Target, a DUF469 domain-containing protein from Cytophagales (possibly a single domain of it): MKDDKEILFRIEFTRKLTEAEQDVAIDSFIDLLETNGLLWGGGGGLTYIMGGLSHKNDDFFNETKVKNLLLRWVNQTPLAASIDFNIDFSD

Starting binder, a nanobody (VHH): QVQLVESGGGLVQAGDSLTLSCAASGRTSSIAYLGWFRQHPGKEREFVASINVDDDSTYYADSVKGRFTISRDDVKNMVYLQMNSLKPEDTAVYYCAALAYSDSGGTSRVKYYWGQGTQVTVSS

Computed backbone of the complex, before any changes:
């Protein structure tokens, strides 16, 4: 039986970012994660970020809350264009 | 999947007020946020205001806080931007935007849909 508490995601940027723009976006994203106790396994490039998000304590993981946090981040990050919640890399 | 049509732009004087309207149609139940961006000449599009359709929480760029108010009418699928105390710096093309699910199941892919834009010009 699989008991993974994780959400998979991919965020596309509006265009290829400069390295400075990417640094700002990634810092903002990591700040969101740290504030909410989330762990990120993944990476990105100048056109996207992606991976899996879990919580430091599995008992506190809430998929709906994490999706809403990501949607809010996209809404408030002008260089972010879209997010895909790719729900099944864990198999 | 979501279509957006802006209206209400025009030429006004500094200090005037103006209301922008945006009609949303199509798969409007898929919308998570409605909002406004603007584009100054020669610059990239920048965020102005947004509203979460589930709880009506609102967000504003620092440059417009206290002067602009976003609101919506969920029955008519309309979003409004009330712009007060307009300044020449507010001159831009204003775009209505919807952050909405784009997949047929409405559960995994979310992207922006954009209106055509409406010009706001604030003189002297």
């Amino acid at each position: 039986m699989k008991d993974d508490k994780e959400i998979l995601f991919r965020i596309e940027f509006t265009r290829k970012l400069t390295e400075a723009e990417q640094d700002v976006a990634i810092d903002s994203f990591i700040d969101l994660l740290e504030t909410n106790g989330l762990l990120w396994g993944g990476g990105g490039g100048l056109t996207y970020i992606m991976g899996g998000l879990s919580h430091k304590n599995d008992d506190f993981f809430n998929e709906t809350k994490v999706k809403n946090l990501l949607l809010r981040w996209v809404n408030q990050t002008p260089l972010a264009a879209s997010i895909d919640f790719n729900i099944d890399f864990s198999d | 999947q979501v279509q957006l049509v802006e209206s209400g732009g025009g030429l006004v004087q500094a200090g005037d007020s103006l209301t922008l309207s945006c009609a949303a149609s199509g798969r409007t139940s898929s919308i998570a946020y409605l909002g406004w961006f603007r584009q100054h000449p020669g610059k990239e599009r920048e965020f102005v205001a947004s509203i979460n359709v589930d709880d009506d929480s609102t967000y504003y760029a620092d440059s417009v806080k206290g002067r602009f108010t976003i609101s919506r009418d969920d029955v008519k699928n309309m979003v409004y931007l009330q712009m007060n105390s307009l300044k020449p710096e507010d001159t831009a093309v204003y775009y209505c935007a919807a952050l909405a699910y784009s997949d047929s199941g409405g559960t995994s892919r979310v992207k922006y849909y954009w209106g055509q834009g409406t010009q706001v010009t604030v003189s002297s």

The site spans a target helix carrying Leu71, Arg72, Val74, Asn75 and Gln76, the loop after it, and a strand from Ala81 to Asp84. Binder residues Tyr33, Tyr59 and Leu99 lie against the helix, where binder Ser50 hydrogen-bonds to Asn75. In the binder's CDR3 loop, Ser108 and Val110 form backbone hydrogen bonds with target Phe85 and Ile83, respectively, and Tyr112 rests on target Ala81. Framework Glu44 makes a salt bridge with target Arg15.

All structures and binding effects here are computed, not measured. Numbering is sequential along each chain and follows no antibody scheme. Each variant mutates the binder and is compared with the baseline, the best design up to that point.

## Variant 1: positions 101 and 110

What happens on changing tyrosine 101 to asparagine and valine 110 to alanine, both in CDR3?

Result: The pair is predicted to be tolerated, with no clear gain, so the baseline stays. Tyr101 only grazes target Leu71 and Phe85, and Asn101 makes no lasting contact. Ala110 gives up valine's packing against target Leu71 and Ile83 but keeps the backbone hydrogen bond to Ile83, which may matter more than the side chain.

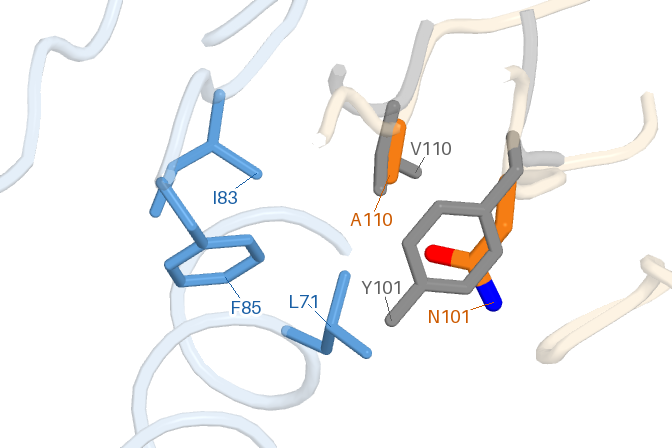
Valine 110 to alanine and tyrosine 101 to asparagine, with old side chains gray, new ones orange, and target Leu71, Ile83 and Phe85 blue. These views use one predicted model apiece and draw its polar contacts as dashes; a bond that most other predictions lack is treated as absent in the text.

## Variant 2: position 33

How does tyrosine 33 to phenylalanine, in CDR1, affect the design?

Result: This mutation is predicted to be severely damaging. Tyr33 lies against target Leu71, Arg72 and Asn75, whereas the variant cannot be placed reliably on the target. Only a hydroxyl is removed, which suggests that it matters beside these partly polar residues, although the contacts do not show why.

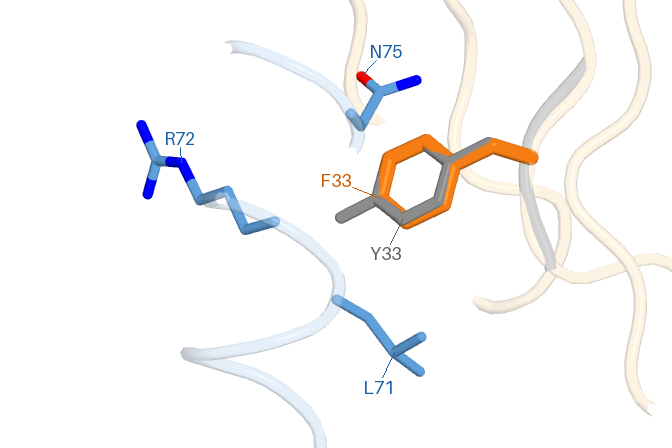
Tyrosine 33 to phenylalanine, overlaid on the earlier pose, with target Leu71, Arg72 and Asn75.

## Variant 3: position 108

What is the effect of serine 108 to glycine in CDR3?

Result: Glycine is predicted to be advantageous, and it enters the baseline. The backbone hydrogen bond with target Phe85 persists, and binder Val110 now packs against Phe85 too. Glycine allows backbone angles that serine disfavors, so the loop may settle more easily beside the target strand.

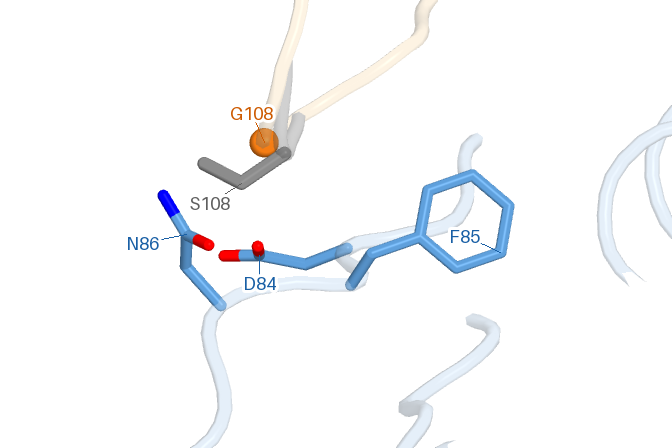
Serine 108 to glycine beside target Asp84, Phe85 and Asn86.

## Variant 4: positions 50 and 108

What follows from serine 50 to aspartate in CDR2 with glycine 108 to arginine in CDR3?

Result: Together they are predicted to be highly damaging. In the baseline, Ser50 hydrogen-bonds to target Asn75 and Gly108 to the backbone of target Phe85; the variant has no dependable binding pose. Burying a charge near Asn75 or losing glycine's flexibility could each be responsible.

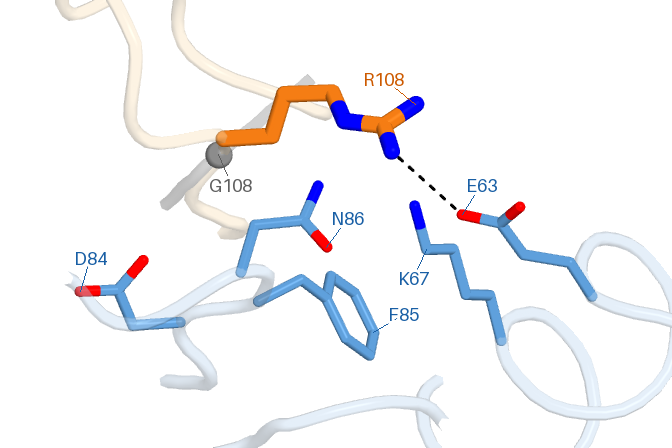
Glycine 108 to arginine, with target Glu63, Lys67, Asp84, Phe85 and Asn86.

## Variant 5: positions 99 and 107

How does CDR3 respond to leucine 99 to serine plus threonine 107 to serine?

Result: The combination is predicted to be severely damaging, and its placement on the target is uncertain. Leu99 sits against target Val74 and Asn75, while Thr107 only brushes target Lys67, Phe85 and Asn86. Lost leucine packing is a plausible cause, but neither mutation is tested alone.

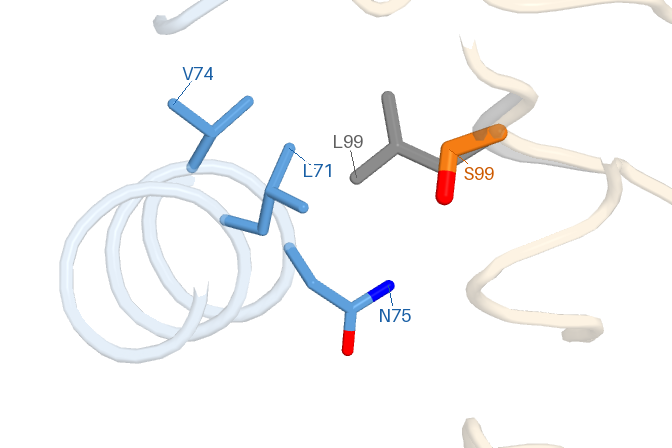
Leucine 99 to serine, superimposed on the earlier pose, near target Leu71, Val74 and Asn75.

## Variant 6: positions 101 and 112

What do two aromatic swaps in CDR3 do, tyrosine 101 to phenylalanine and tyrosine 112 to tryptophan?

Result: They are predicted to be strongly damaging. Position 101 loses its faint contacts. In this baseline Tyr112 only skims target Val74, Asn75, Ala80 and Ala81, whereas Trp112 packs against Asn75 and Ala81 and forms a backbone hydrogen bond with Ala81. These apparent gains leave the outcome unexplained.

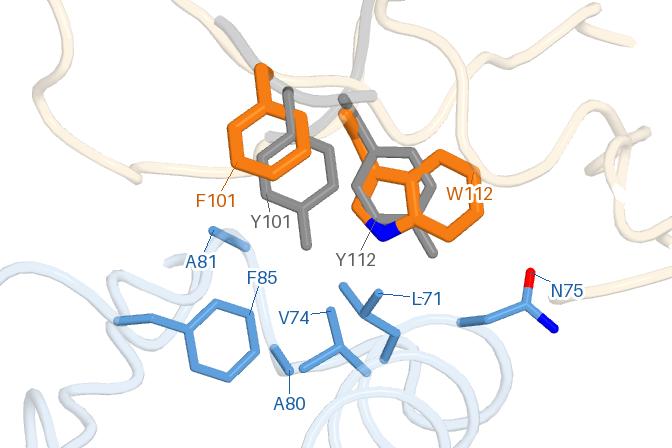
Tyrosine 112 to tryptophan and tyrosine 101 to phenylalanine, with target Leu71, Asn75, Ala81 and Phe85.

## Variant 7: positions 99 and 112

How does the design fare with leucine 99 to threonine and tyrosine 112 to histidine?

Result: This CDR3 pair is predicted to be highly damaging. His112 gains hydrogen bonds to the target backbone at Val74, Ala80 and Ala81, but Thr99 loses leucine's contact with Val74. Binder Gly108 and Val110 also let go of target Phe85, and binder Tyr59 leaves target Gln76, which framework Phe37 now touches. The losses may outweigh the gains.

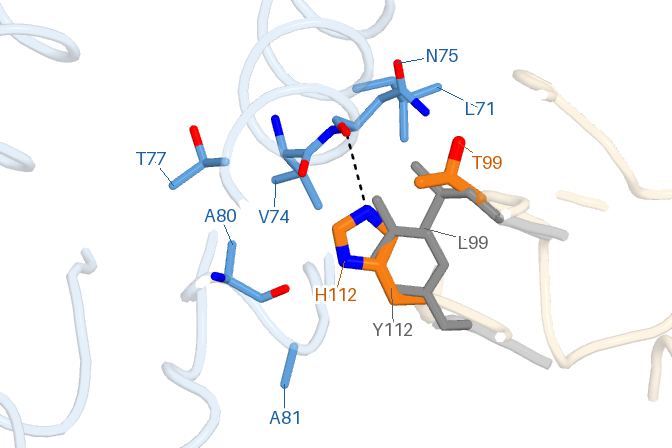
Tyrosine 112 to histidine and leucine 99 to threonine near target Val74, Asn75, Ala80 and Ala81.

## Variant 8: position 112

What does tyrosine 112 to leucine do on its own?

Result: Leucine here is predicted to be severely damaging. It gains a backbone hydrogen bond with target Ala81, and framework Phe37 and Phe47 meet target Pro78 and Gln76. Meanwhile, binder Leu99 trades target Val74 for Leu71. The contacts offer no clear cause, though a purely aliphatic side chain may be a poor neighbor for the backbone groups at the helix end.

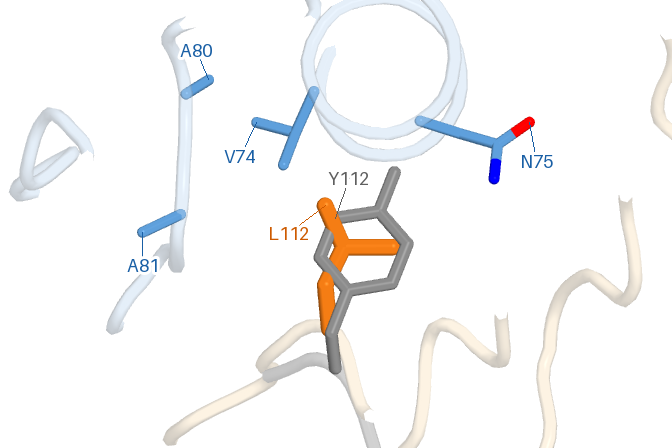
Tyrosine 112 to leucine beside target Val74, Asn75, Ala80 and Ala81.

## Variant 9: positions 50 and 99

What comes of serine 50 to glutamate in CDR2 with leucine 99 to valine in CDR3?

Result: The variant is predicted to be strongly damaging, and no reliable complex emerges. Both original residues meet target Asn75, Ser50 through a hydrogen bond and Leu99 through packing. Glutamate adds length and charge while valine shortens the hydrophobic reach, so either could spoil that fit.

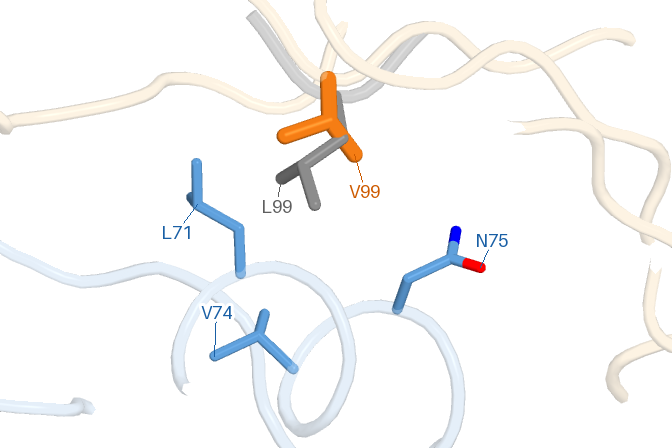
Leucine 99 to valine, placed on the earlier pose, with target Leu71, Val74 and Asn75.

## Variant 10: positions 99 and 107

What if CDR3 takes leucine 99 to isoleucine and threonine 107 to aspartate?

Result: These mutations are predicted to be highly damaging, leaving the binding pose unresolved. Isoleucine branches closer to the backbone than leucine and may fit target Val74 and Asn75 less well. Aspartate also puts a charge where Thr107 lightly touches the target, so the cause remains open.

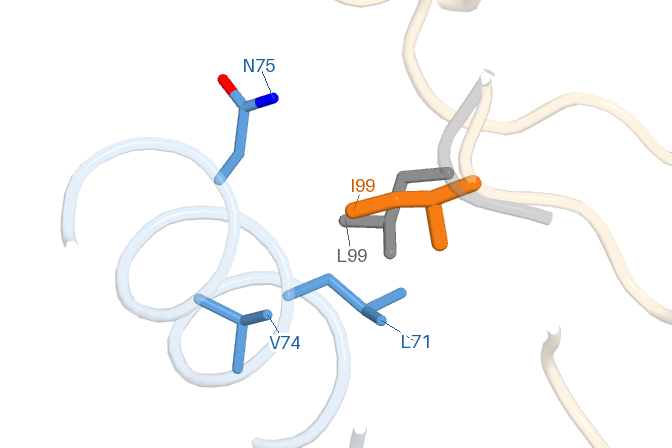
Leucine 99 to isoleucine, overlaid on the earlier pose, facing target Leu71, Val74 and Asn75.

## Variant 11: positions 59 and 99

How do tyrosine 59 to histidine in CDR2 and leucine 99 to histidine in CDR3 perform?

Result: The double mutation is predicted to be severely damaging. Tyr59 rests on target Arg72 and Gln76, and Leu99 on target Val74 and Asn75; with the histidines, no trustworthy pose is found. Their polar rings may be poor substitutes for this packing along the helix.

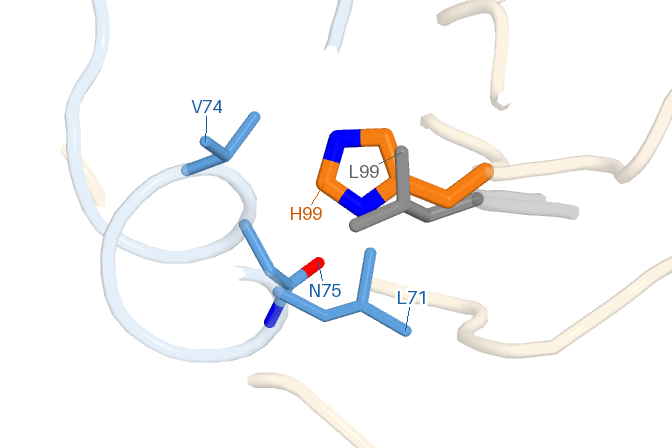
Leucine 99 to histidine next to target Leu71, Val74 and Asn75.

## Variant 12: position 110

What is the effect of lengthening a CDR3 side chain, valine 110 to leucine?

Result: The change is predicted to be damaging. Leu110 keeps valine's packing against target Leu71, Ile83 and Phe85 and its backbone hydrogen bond with Ile83, while binder Tyr112 gains a hydrogen bond to the backbone of target Val74. No lost contact explains the decline, though the extra bulk may fit less comfortably.

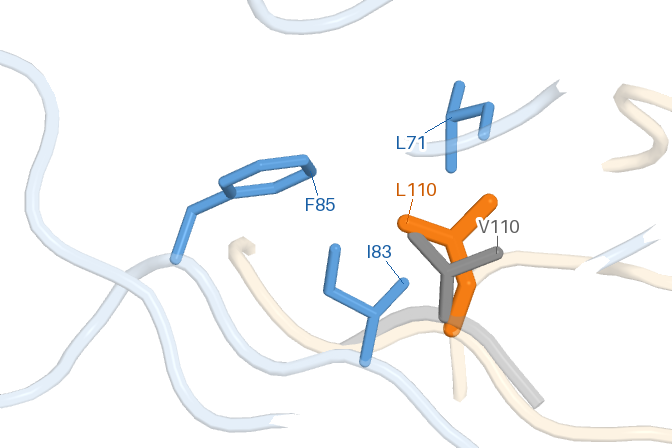
Valine 110 to leucine among target Leu71, Ile83 and Phe85.

## Variant 13: positions 111 and 112

What happens with lysine 111 to glutamate and tyrosine 112 to arginine, neighbors in CDR3?

Result: The pair is predicted to be advantageous, and both mutations are carried forward. Glu111, like lysine, only skims target Ala81 and Ser82. Arg112 replaces tyrosine's glancing contacts with hydrogen bonds to the target backbone at Val74, Asn75, Thr77 and Ala80, packing against Asn75, and backbone pairing with Ala81. Framework Phe37 and Phe47 reach target Pro78 and Gln76. In exchange, binder Tyr59 and Val110 lose target Gln76 and Phe85, and binder Glu44 nears the like-charged target Glu21.

The end of a helix exposes carbonyl oxygens, which suit arginine's positive charge and hydrogen-bond donors. That is a plausible source of the gain, although Glu111 may contribute.

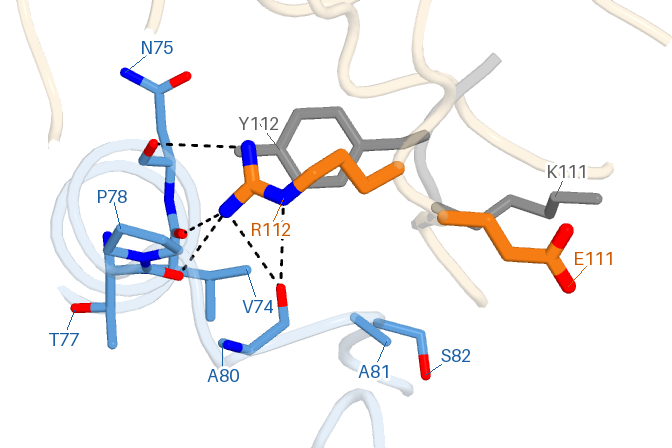
Tyrosine 112 to arginine and lysine 111 to glutamate, with target Val74, Asn75, Thr77, Ala80, Ala81 and Ser82.

## Variant 14: position 99

How does leucine 99 to threonine behave alone in this baseline?

Result: Threonine is predicted to be damaging. It still meets target Asn75 but loses Val74, and a new salt bridge from binder Arg109 to target Asp84 does not make up the difference. This isolated mutation suggests that leucine's longer hydrophobic side chain is useful against the helix.

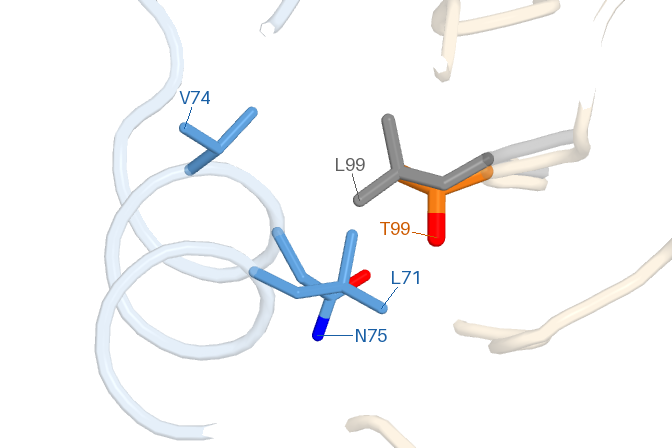
Leucine 99 to threonine beside target Leu71, Val74 and Asn75.

## Variant 15: positions 32 and 110

What follows from alanine 32 to leucine in CDR1 with valine 110 to alanine in CDR3?

Result: This combination is predicted to be advantageous and becomes the baseline. Ala32 has no stable contact, whereas Leu32 reaches target Leu71. Ala110 drops its packing against target Leu71 and Ile83 but retains the backbone hydrogen bond. Binder Leu99 also gains Leu71, and binder Arg112 packs against target Ala81.

Coverage of Leu71 thus passes to other side chains. Ala110 also appears in the neutral pair of variant 1, which hints at a role for Leu32, but the two mutations may work together.

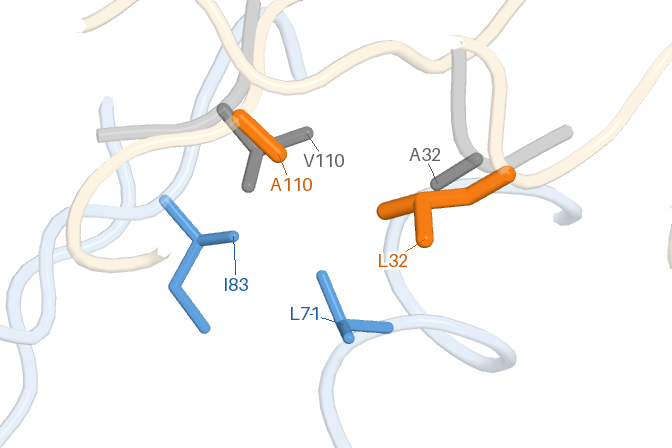
Valine 110 to alanine and alanine 32 to leucine, with target Leu71 and Ile83.

## Variant 16: positions 99 and 112

How does CDR3 fare with leucine 99 to glycine and arginine 112 to lysine?

Result: The two are predicted to be damaging. Gly99 loses the packing against target Leu71 and Val74 and only brushes Asn75. Lys112 preserves most of arginine's hydrogen bonds to the target backbone, but not the one to Asn75. Either loss could contribute.

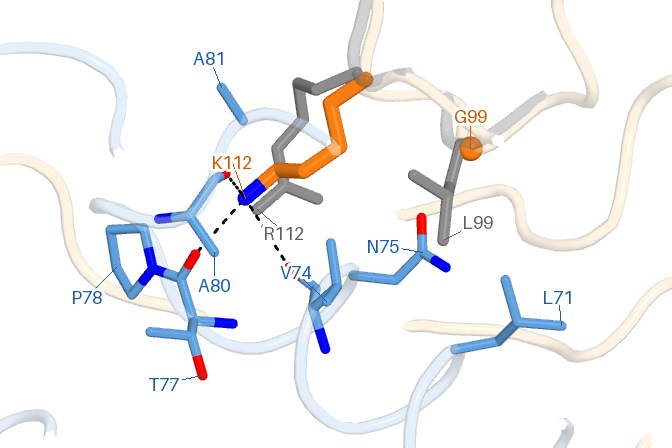
Arginine 112 to lysine and leucine 99 to glycine near target Leu71, Val74, Asn75, Thr77 and Ala80.

## Variant 17: positions 99 and 112

What about leucine 99 to aspartate with arginine 112 to glutamine?

Result: This pairing is predicted to be severely damaging, and the binder has no well-defined position on the target. Aspartate would bring a charge to where leucine covers target Leu71 and Val74. Glutamine is shorter than arginine and neutral, so it may engage the helix-end carbonyls less well.

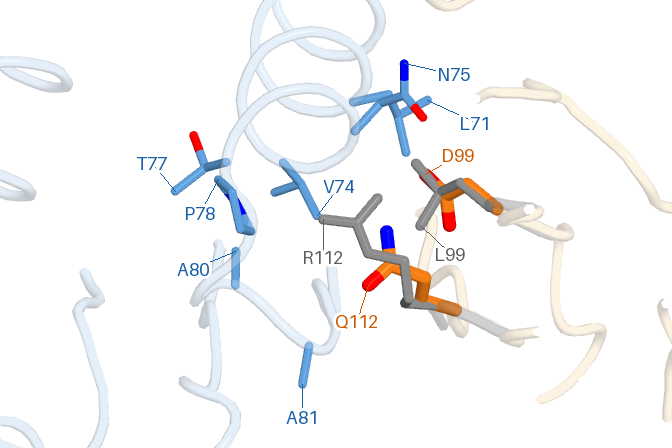
Arginine 112 to glutamine and leucine 99 to aspartate, superimposed on the earlier pose, with target Leu71, Val74, Asn75, Thr77 and Ala80.

## Variant 18: position 103

What does aspartate 103 to proline do in CDR3?

Result: Proline is predicted to be tolerated but brings no clear benefit, so Asp103 stays. Neither residue holds a contact with the target. This part of the loop apparently accepts both a lost charge and a stiffer backbone.

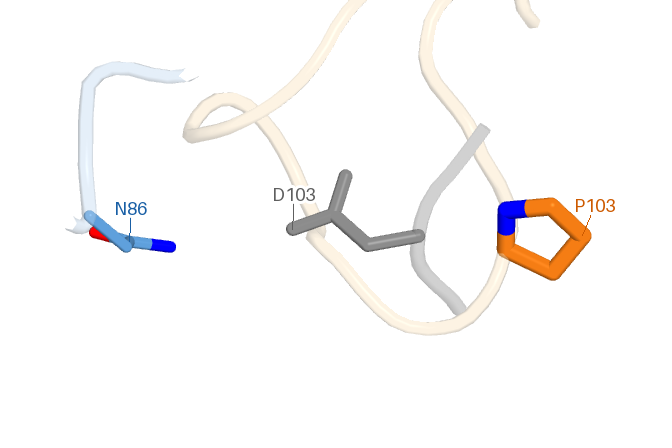
Aspartate 103 to proline, shown with target Asn86.

## Variant 19: positions 59 and 99

What is the outcome of tyrosine 59 to isoleucine in CDR2 with leucine 99 to arginine in CDR3?

Result: The mutations are predicted to be highly damaging, with no credible pose for the complex. In this baseline, Tyr59 both packs against and hydrogen-bonds to target Arg72, and isoleucine has no polar side-chain group to offer. Arginine would put a long, charged side chain against target Leu71 and Val74. Either change could disrupt the interface.

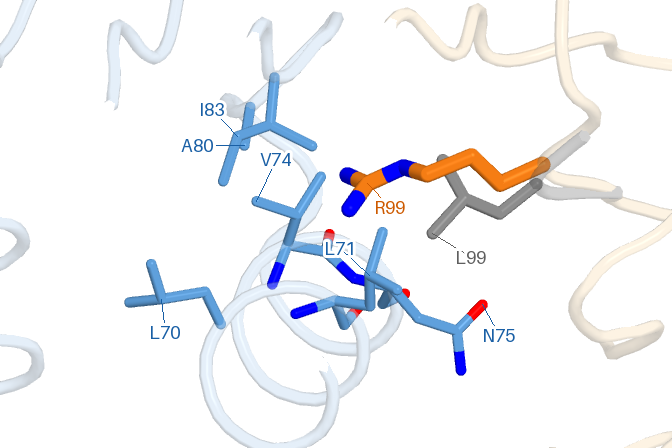
Leucine 99 to arginine, overlaid on the earlier pose, among target Leu70, Leu71, Val74, Asn75, Ala80 and Ile83.

## The final design and what the target favors

The best design overall is variant 15: QVQLVESGGGLVQAGDSLTLSCAASGRTSSILYLGWFRQHPGKEREFVASINVDDDSTYYADSVKGRFTISRDDVKNMVYLQMNSLKPEDTAVYYCAALAYSDSGGTGRAERYWGQGTQVTVSS

It combines alanine 32 to leucine, serine 108 to glycine, valine 110 to alanine, lysine 111 to glutamate and tyrosine 112 to arginine. Together these are predicted to be strongly advantageous over the start, and the interface is modeled with confidence.

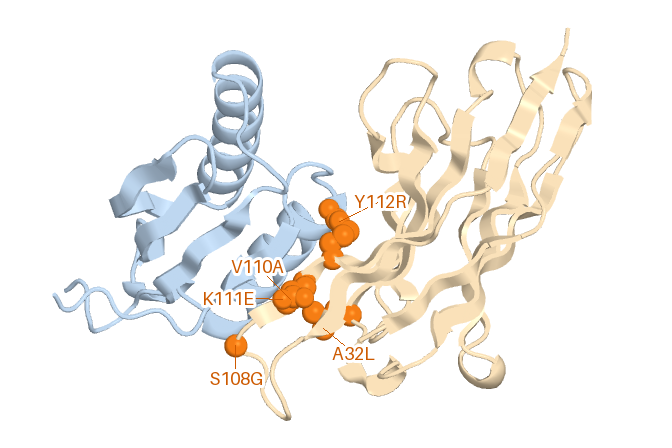
The final complex, with the target pale blue, the binder pale orange and side chains that differ from the start as orange spheres.

Along the target helix, the predictions favor hydrophobic cover for Leu71 and Val74, with uncharged polar partners for Arg72 and Asn75. In the binder, that means leucine at 99, tyrosine at 33, and leucine at 32 paired with alanine at 110. Binder Ser50 and Tyr59 supply hydrogen bonds and seem worth keeping, although they are only changed alongside other mutations.

At the helix end, the predictions favor binder Arg112, introduced with Glu111, to engage the target backbone, while framework Phe37 and Phe47 cover target Pro78 and Gln76. Along the strand, they favor backbone pairing through the small binder residues Gly108 and Ala110, with Arg109 between them reaching target Ser82 and Asp84.

The predictions argue against removing the hydroxyl of binder Tyr33, replacing Leu99, or putting leucine at 110 or 112. Acidic residues at 50 and tryptophan, histidine, lysine or glutamine at 112 also appear in disfavored variants, though only in pairs. Binder position 103, which makes no lasting contact, shows the clearest room for change.